# Tuning a nanobody against a corrinoid adenosyltransferase

This site on a corrinoid adenosyltransferase from Pseudomonadota poses a mixed chemical problem. Its helices offer nonpolar side chains and exposed glycines interspersed with aspartates, while neighbouring strands and loops present arginines and bare backbone. A binder has to cover the oily patches while accommodating the charges beside them.

Structures and outcomes are all computed, so every verdict on binding reflects a predicted score for the interface and no measurement.

Target sequence: MAKRITKVTTKRGDDGTTGMGDGTRVTKSNLLIKAIGDLDELNSWIGLLCSLEGLKENKEYLQNIQNRLFDIGGILTTKSKIPLNKIHLHKLETETEKLNTGLPDLENFILPGGSKRSSVIHIARTVCRRAERSLIDANASEKMEKSCLIYINRLSDFLFVLARRMNLDSGIEEVLWIQE

Starting nanobody: QVQLVETGGGLVQAGGSLRLSCAASGRGFSSYFMAWFRQAPGTEREFVALISPSGGTYYADSVKGRFVISRDNDKNMAYLQMNSLKSEDTAIYYCGAISLPGLGGDSSLGIDYYWGQGTQVTVSS

In silico complex, binder last:
């Protein structure tokens, strides 16, 4: 029988600190902790995408992405230079290309939006880009292995293409930025 | 909260093998990353191996190909199989359980480590 996570009563962390994989405790404002927190938020938005109507065919791969975000978080806590398996980046690139097939070329900027599902995907994309900035800041402070950063960078591209695909599949024309 | 107890340490000849076990008590084991770290006298604690809740494994370069981390979620156990042991592997080995945001835990930020007391591994020539 599988065990469940239960509520645990403890006061660890009440002093504004948290533990790290090297045995040290750091403030909760630490750059690496901030990056992990941003990955947690991104993961939650992708979880919302999994529940949306019209994204059921994408759910399996979206959940794969969620697992990779947890893997990245776990790796980061070790403070060691462990690479993600390169197959995960390859899969992300392959899935992006599948979604991109048949999308019209863009000559101008588009307004993020359209269908509800595309709009939520664009929110996840911007959260992904914030997580990337947090990881870049953490990397400048404590060097990390590059594959995690590369994965997050590619993930924002995947989300962009997914949002475009969802509008196309909904018959919604992309709205161009009007320069006035 | 989880409590961790390591067993299986001891004295072994170079080239030999040893299997460390980490018994976890408390709930939520299947949602933690499990890790092994080690510390030799006069050094800082160093990463050895990590296993995700789903079974993905990660190793320090110094042990890759010689050590195997595994877990048994039904028994609340994590393991470190250590093969081809070298004198440089002599250390106290610590089992860790890592909570992350979204996995549950006892920290308000959702990130914390739980440590065992460690088990001594001594590799003689």
């Amino acid at each position: 029988m599988a065990k469940r996570i239960t509520k645990v009563t403890t006061k660890r962390g009440d002093d504004g600190t948290t533990g790290m994989g090297d045995g040290t405790r750091v403030t909760k404002s630490n750059l690496l902790i901030k990056a992990i927190g941003d990955l947690d938020e991104l993961n939650s938005w992708i979880g919302l995408l999994c529940s949306l109507e019209g994204l059921k065919e994408n759910k399996e791969y979206l959940q794969n992405i969620q697992n990779r975000l947890f893997d990245i978080g776990g790796i980061l806590t070790t403070k060691s230079k462990i690479p993600l398996n390169k197959i995960h980046l390859h899969k992300l690139e392959t899935e992006t290309e599948k979604l991109n097939t048949g999308l019209p070329d863009l000559e101008n900027f588009i307004l993020p939006g359209g269908s509800k599902r595309s709009s939520v995907i664009h929110i996840a994309r911007t959260v992904c880009r914030r997580a990337e900035r947090s990881l870049i800041d953490a990397n400048a402070s404590e060097k990390m292995e590059k594959s995690c950063l590369i994965y997050i960078n590619r993930l924002s591209d995947f989300l962009f293409v997914l949002a475009r695909r969802m509008n196309l599949d909904s018959g919604i024309e992309e709205v161009l930025w009007i320069q006035e | 909260q989880v409590q961790l107890v390591e067993t299986g340490g001891g004295l072994v000849q170079a080239g030999g093998s040893l299997r460390l076990s980490c018994a976890a008590s408390g709930r939520g084991f299947s949602s933690y990353f499990m890790a092994w770290f080690r510390q030799a006298p006069g050094t800082e604690r160093e990463f050895v191996a990590l296993i995700s809740p789903s079974g993905g494994t990660y190793y320090a370069d110094s042990v890759k190909g010689r050590f195997v981390i595994s877990r048994d979620n039904d028994k609340n156990m994590a393991y470190l199989q250590m093969n081809s042991l070298k004198s440089e592997d002599t250390a106290i080995y610590y089992c860790g359980a890592i909570s992350l945001p979204g996995l549950g835990g006892d920290s308000s930020l959702g990130i914390d480590y739980y440590w065992g007391q460690g088990t001594q591994v001594t590799v003689s020539s």

Numbering runs sequentially along each chain, without an antibody scheme. All substitutions are in the binder. Each variant is made from and compared with the working design, initially the starting nanobody.

## 1. G102H, I111H, D112Y

In CDR3, G102 grazes target D40 and F70. I111 packs against target I33 and I36 and makes a backbone hydrogen bond to T18, while D112 forms salt bridges with target R12 and R25.

The variant ranks far worse and cannot be placed reliably. Losing a hydrophobic contact and the charge pairing together is a plausible cause.

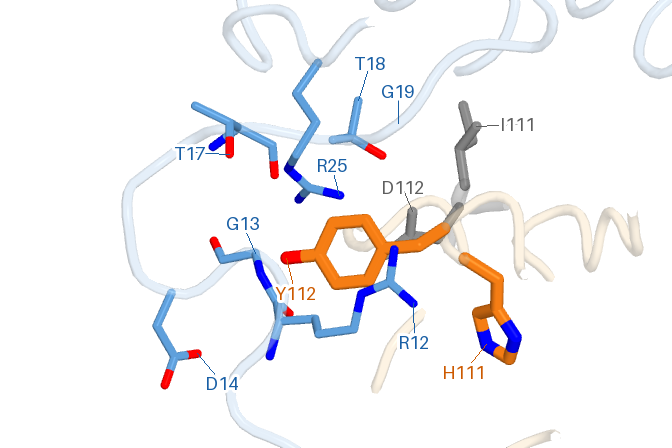
I111H and D112Y overlaid on the earlier pose near target R12, T18 and R25, with old side chains gray, new ones orange and target residues blue. Only one of the repeated predictions is pictured each time, with dashes for its possible hydrogen bonds; the discussion ignores those that don't recur across predictions.

## 2. G28L, I98V, Y114P

G28 in CDR1 has no consistent partner. In CDR3, I98 rests on target T77 and Y114 brushes target R12.

Predicted affinity decreases sharply. V98 still meets T77, but L28 and P114 make no stable contact. The pose moves, and binder I111 loses target T18 and I36, with binder L109 now covering I33 and I36. Proline's constrained backbone may distort the base of the loop.

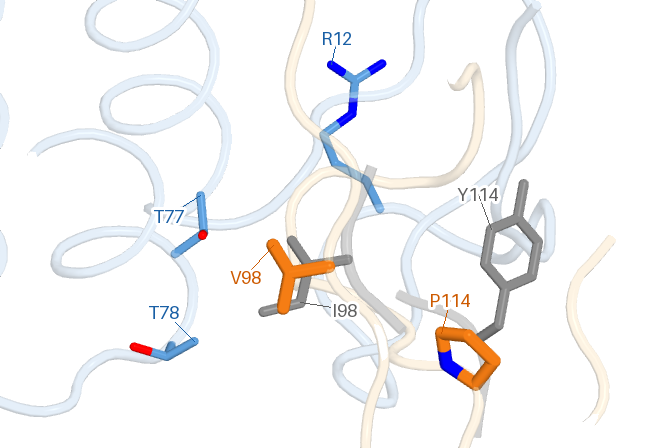
I98V and Y114P with target R12, T77 and T78.

## 3. R27Y, F33K, L109N

In CDR1, R27 touches target T6, and F33 lies across helical target residues F70, D71 and G74. L109 in CDR3 leans on target K28.

The combination is predicted to be strongly deleterious, and no dependable pose emerges. F33K is a likely contributor, since lysine lacks a flat ring to cover the helix surface that glycine leaves exposed.

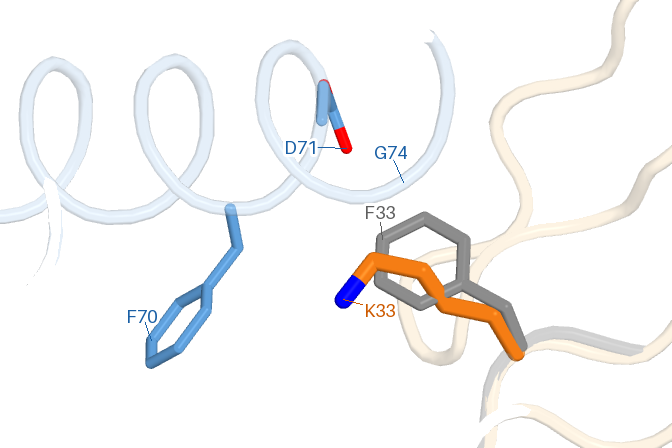
F33K overlaid on the earlier pose, beside target F70, D71 and G74.

## 4. P101R, Y113N

P101 in CDR3 sits against target I36 and D40. Y113 covers target M20, G21 and T77 and hydrogen-bonds to T77.

This pair is inferior by the score. R101 only skims D40, and N113 trades the ring's contacts for a hydrogen bond to the M20 backbone. The binder shifts, bringing framework F37 and W115 onto target D22. The polar replacements probably fail to repay the lost packing.

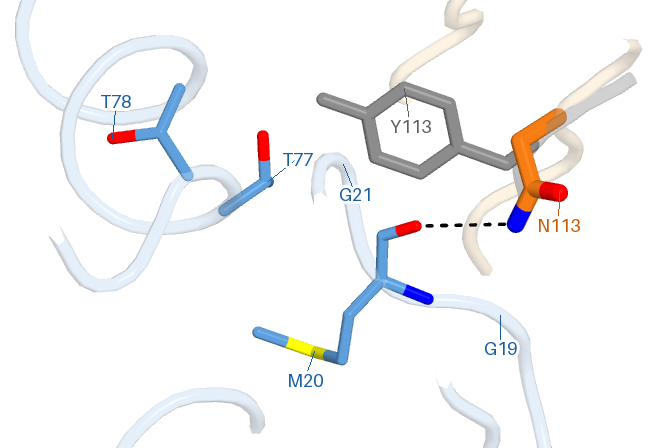
Y113N with target M20, G21 and T77.

## 5. S52Y, L109E, Y113N

S52 in CDR2 lightly touches target D71. L109 contacts target K28, and Y113 spans target M20, G21 and T77.

The result ranks much worse, with no trustworthy pose. Asparagine again removes the nonpolar surface at 113, and tyrosine may be too bulky at 52, but the effects cannot be separated.

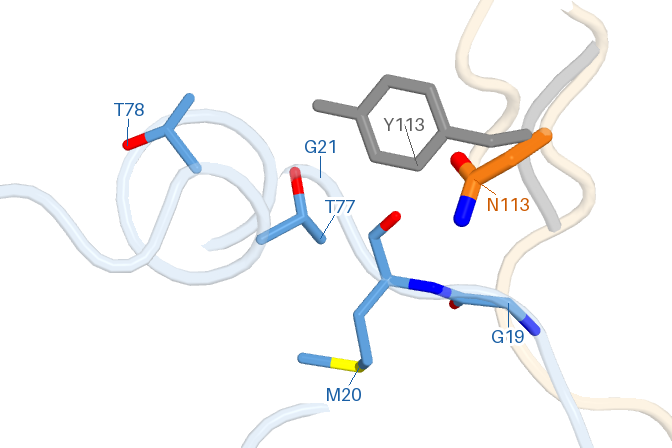
Y113N overlaid on the earlier pose, near target M20, G21 and T77.

## 6. L100A, L109T, Y113H

L100 in CDR3 packs against target F70 and G73. L109 and Y113 start from their contacts with target K28 and the M20, G21 and T77 patch, respectively.

Predicted affinity decreases. A100 just reaches target T77, T109 grazes K28, and H113 turns to G23, hydrogen-bonding to its backbone and that of M20. In the shifted pose, binder F33, F37 and P101 each lose a contact. Alanine seems too short to cover the helix.

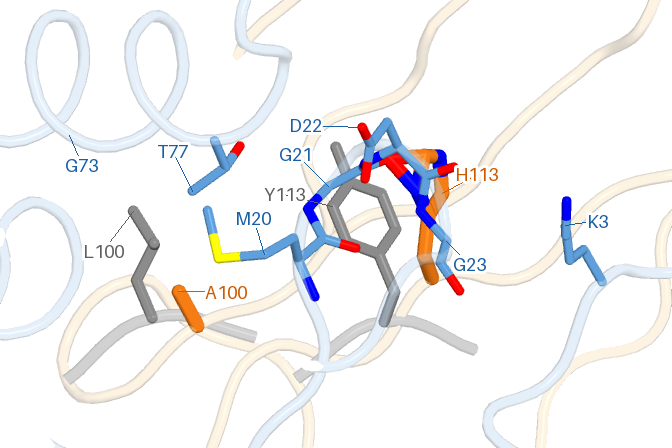
Y113H and L100A with target M20, G23, G73 and T77.

## 7. L50F, P101E, I111V

L50 in CDR2 lies on target I75 and T78. P101 meets target I36 and D40, and I111 meets target I33, I36 and T18.

The variant is far inferior by the score, and its placement is uncertain. Glutamate would bring negative charge close to D40, while valine could leave a gap beside the target's isoleucines.

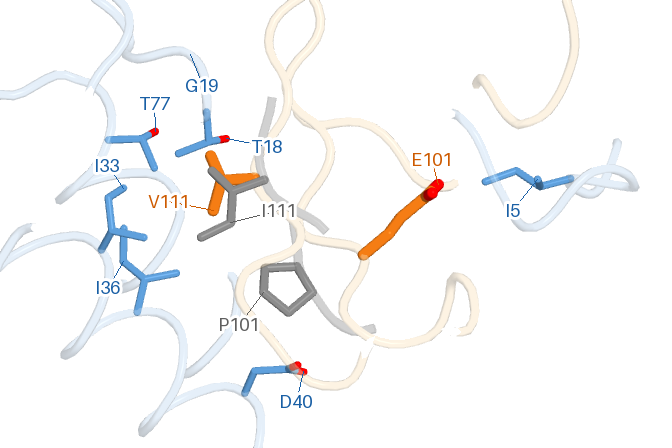
I111V and P101E with target T18, I33, I36 and D40.

## 8. Y58N, L103M, D106S

Y58 in CDR2 covers target I75 and I82. In CDR3, L103 contacts target F70, and D106 skirts target V8, T10 and R12.

Predicted affinity falls steeply, leaving no credible pose. The clearest suspect is Y58N, which offers a small amide to two isoleucines in place of a ring.

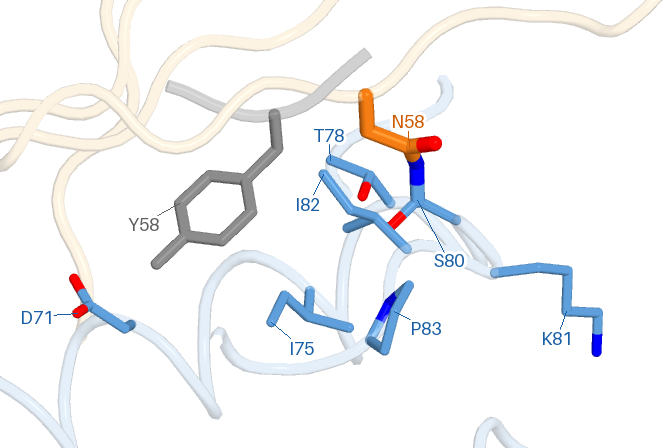
Y58N with target D71, I75 and I82.

## 9. L103Y, Y113I

L103 rests against target F70, and Y113 against target M20, G21 and T77.

The pair is predicted to be neutral and is not carried forward. Y103 keeps the F70 contact. I113 gives up T77 but packs on target G19 and M20, and its backbone hydrogen-bonds to target R12. A nonpolar side chain can apparently stand in for tyrosine here.

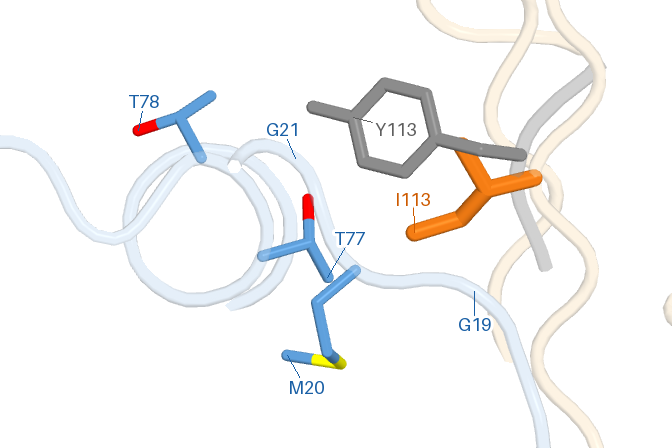
Y113I with target G19, M20, G21 and T77.

## 10. L103V, L109Q

These two CDR3 leucines touch target F70 and K28, respectively.

The ranking is essentially unchanged, so the working design stays. V103 still reaches F70, while Q109 has only glancing contact with target T9, T10 and K28. Position 103 appears to accept nonpolar groups of varied size, and packing on K28 looks dispensable.

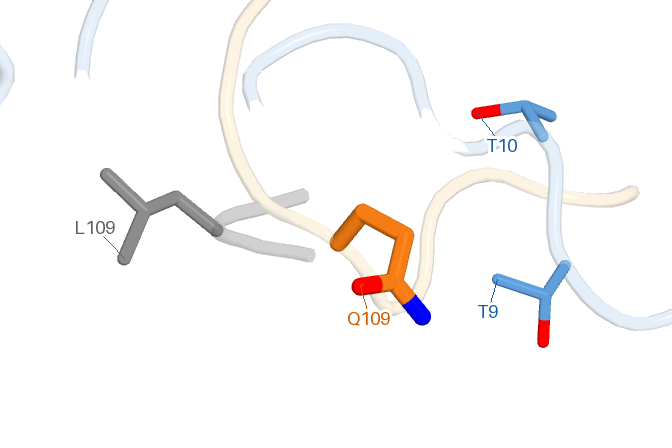
L109Q near target T9 and T10, with the old binder overlaid on the new pose.

## 11. R27Y, L100Y, I111L

R27 contacts target T6, and L100 target F70 and G73. I111 fits against target I33 and I36, with its backbone bonded to T18.

This set ranks far worse. Y27 moves to target I5 and K7, and Y100 retains both partners. L111 keeps the backbone bond but swaps the isoleucines for target T77, and binder P101 also loses I36. Uncovering that patch may be the main cost, suggesting that shape matters at 111 as well as hydrophobicity.

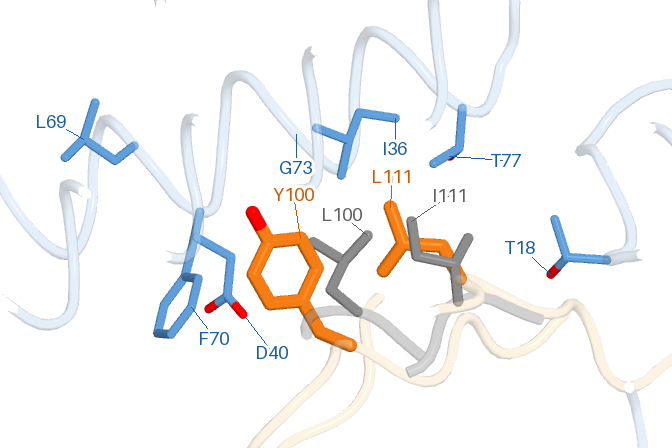
I111L and L100Y with target T18, I36, F70, G73 and T77.

## 12. L50S, D106T, D112G

L50 packs on target I75 and T78, D106 sits at the fringe of target V8, T10 and R12, and D112 pairs with target R12 and R25.

The substitutions are predicted to be highly deleterious, and the binder finds no convincing position. Serine removes nonpolar cover, while glycine removes the salt bridges and may loosen CDR3.

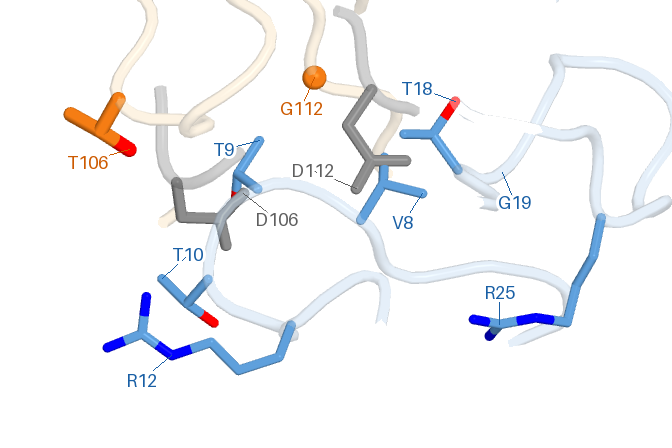
D112G and D106T with target V8, T10, R12 and R25.

## 13. D112Q, Y113L

D112 holds the salt bridges to target R12 and R25, and Y113 both packs and hydrogen-bonds at the target's M20, G21 and T77 patch.

Predicted affinity stays about level, and the variant is set aside. Q112 lies against R12, L113 keeps M20 and G21, and binder Q1 gains a hydrogen bond to R12. The salt bridges therefore seem replaceable in this setting, so their loss alone may not explain variants 1 and 12.

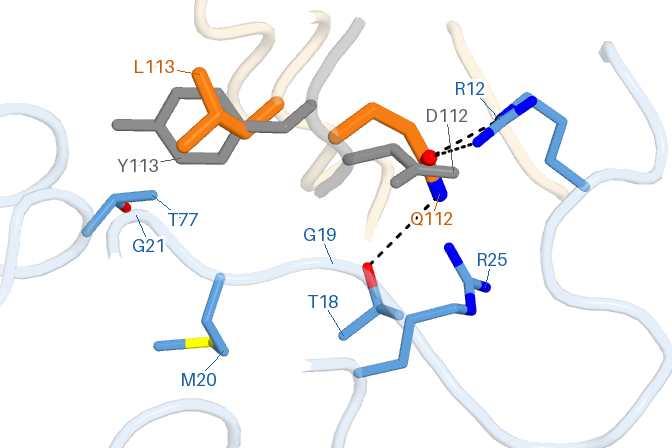
Y113L and D112Q with target R12, M20, G21 and R25.

## 14. S52N, L109V, Y113V

S52 only grazes target D71, L109 meets target K28, and Y113 covers target M20, G21 and T77.

The variant is superior by the score and becomes the working design. N52 hydrogen-bonds to D71, while V109 has no persistent partner. V113 packs on target G19 and M20, with a backbone bond to target R12. Since I113 made the same contacts in a neutral variant, the longer reach of N52 is an attractive explanation, though it is not tested alone.

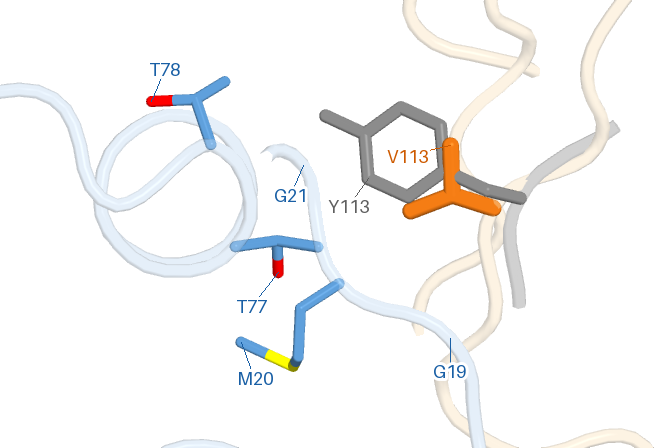
Y113V with target G19, M20, G21 and T77.

## 15. Y58F, V113Y

In the working design, Y58 packs on target D71, I75 and I82 and hydrogen-bonds to D71. V113 contacts target G19 and M20 and bonds through its backbone to R12.

Predicted affinity increases, and both substitutions are carried forward. F58 keeps its packing without the hydroxyl. The restored Y113 regains G21 and T77, including the T77 hydrogen bond, while retaining the R12 bond. That fuller coverage may account for the gain, although F58 could contribute.

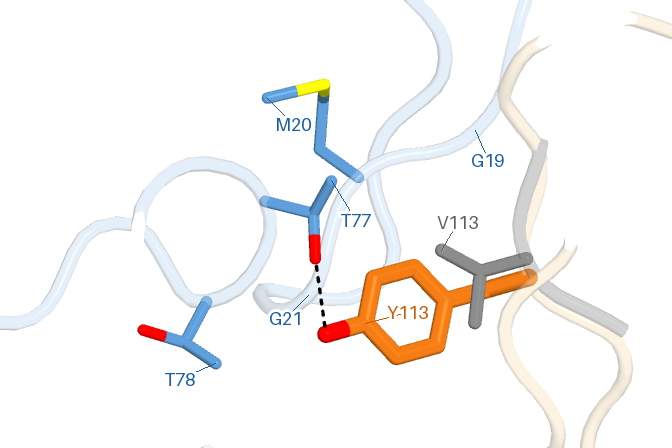
V113Y with target G19, M20, G21 and T77.

## 16. F33L, N52A, S108A

F33 lies over target F70, D71 and G74, and N52 hydrogen-bonds to D71. S108 in CDR3 bonds to the backbone of target V8 and T10.

The variant ranks much worse and yields no reliable pose. The alanines cannot make side-chain hydrogen bonds, and leucine lacks the flat ring, so weakening several anchors at once is the likely cause.

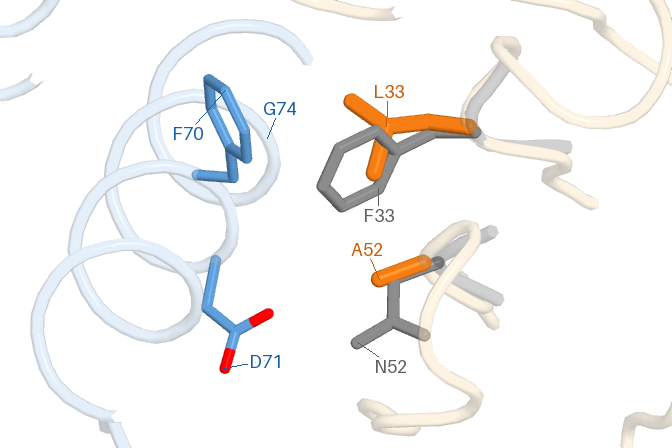
F33L and N52A with target F70, D71 and G74.

## 17. L100F, G102D

L100 now packs on target G73, and G102 brushes target D40 and F70.

The pair is predicted to be deleterious. F100 spreads over F70, G73 and G74, but D102 lands close to the like charge of D40, and binder I111 loses target I33. Repulsion probably outweighs any benefit from the larger ring.

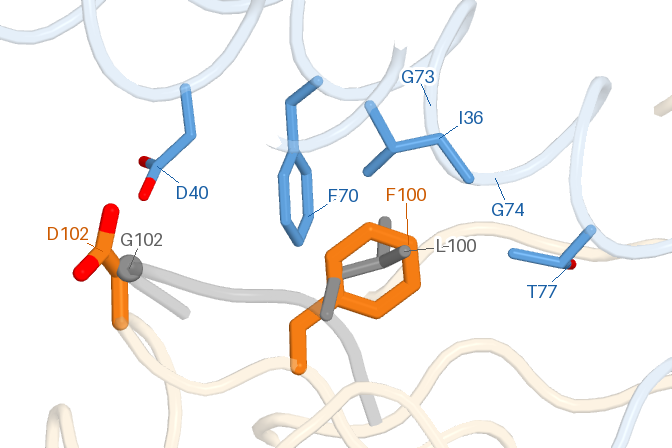
L100F and G102D with target D40, F70, G73 and G74.

## The final design

Variant 15 is the best overall, differing from the start by S52N, Y58F and L109V. It ranks better than the starting nanobody, and its predicted interface carries moderate confidence.

Final sequence: QVQLVETGGGLVQAGGSLRLSCAASGRGFSSYFMAWFRQAPGTEREFVALINPSGGTFYADSVKGRFVISRDNDKNMAYLQMNSLKSEDTAIYYCGAISLPGLGGDSSVGIDYYWGQGTQVTVSS

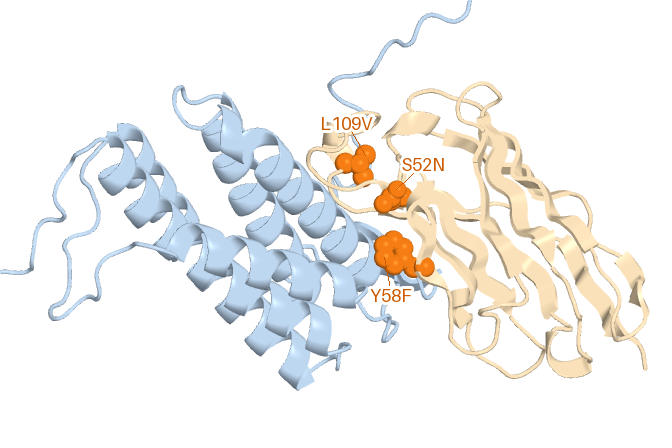
The final complex, with the target pale blue, the binder pale orange and side chains that differ from the start as orange spheres.

## What the target wants

The predictions favor broad nonpolar cover of the target's helices and adjoining loop. Binder F33 lies on target F70 and G74, L50 and an aromatic at 58 on I75, and framework F37 and F47 on T78. CDR3 adds L100 on target G73, and P101 and I111 on I36. Every variant replacing F33, L50 or I111 ranks far worse, though always with other substitutions present.

Polar groups are favored where they have a defined partner: binder N52 with target D71, S108 with the backbone of target V8 and T10, and D112 with target R12 and R25, where glutamine also appears tolerated. Position 113 suits tyrosine or an aliphatic side chain against target M20, while 103 and 109 are more permissive.

The predictions argue against acidic residues at 101 or 102 near target D40, asparagine or histidine at 113, and small or polar replacements in the nonpolar core of the interface.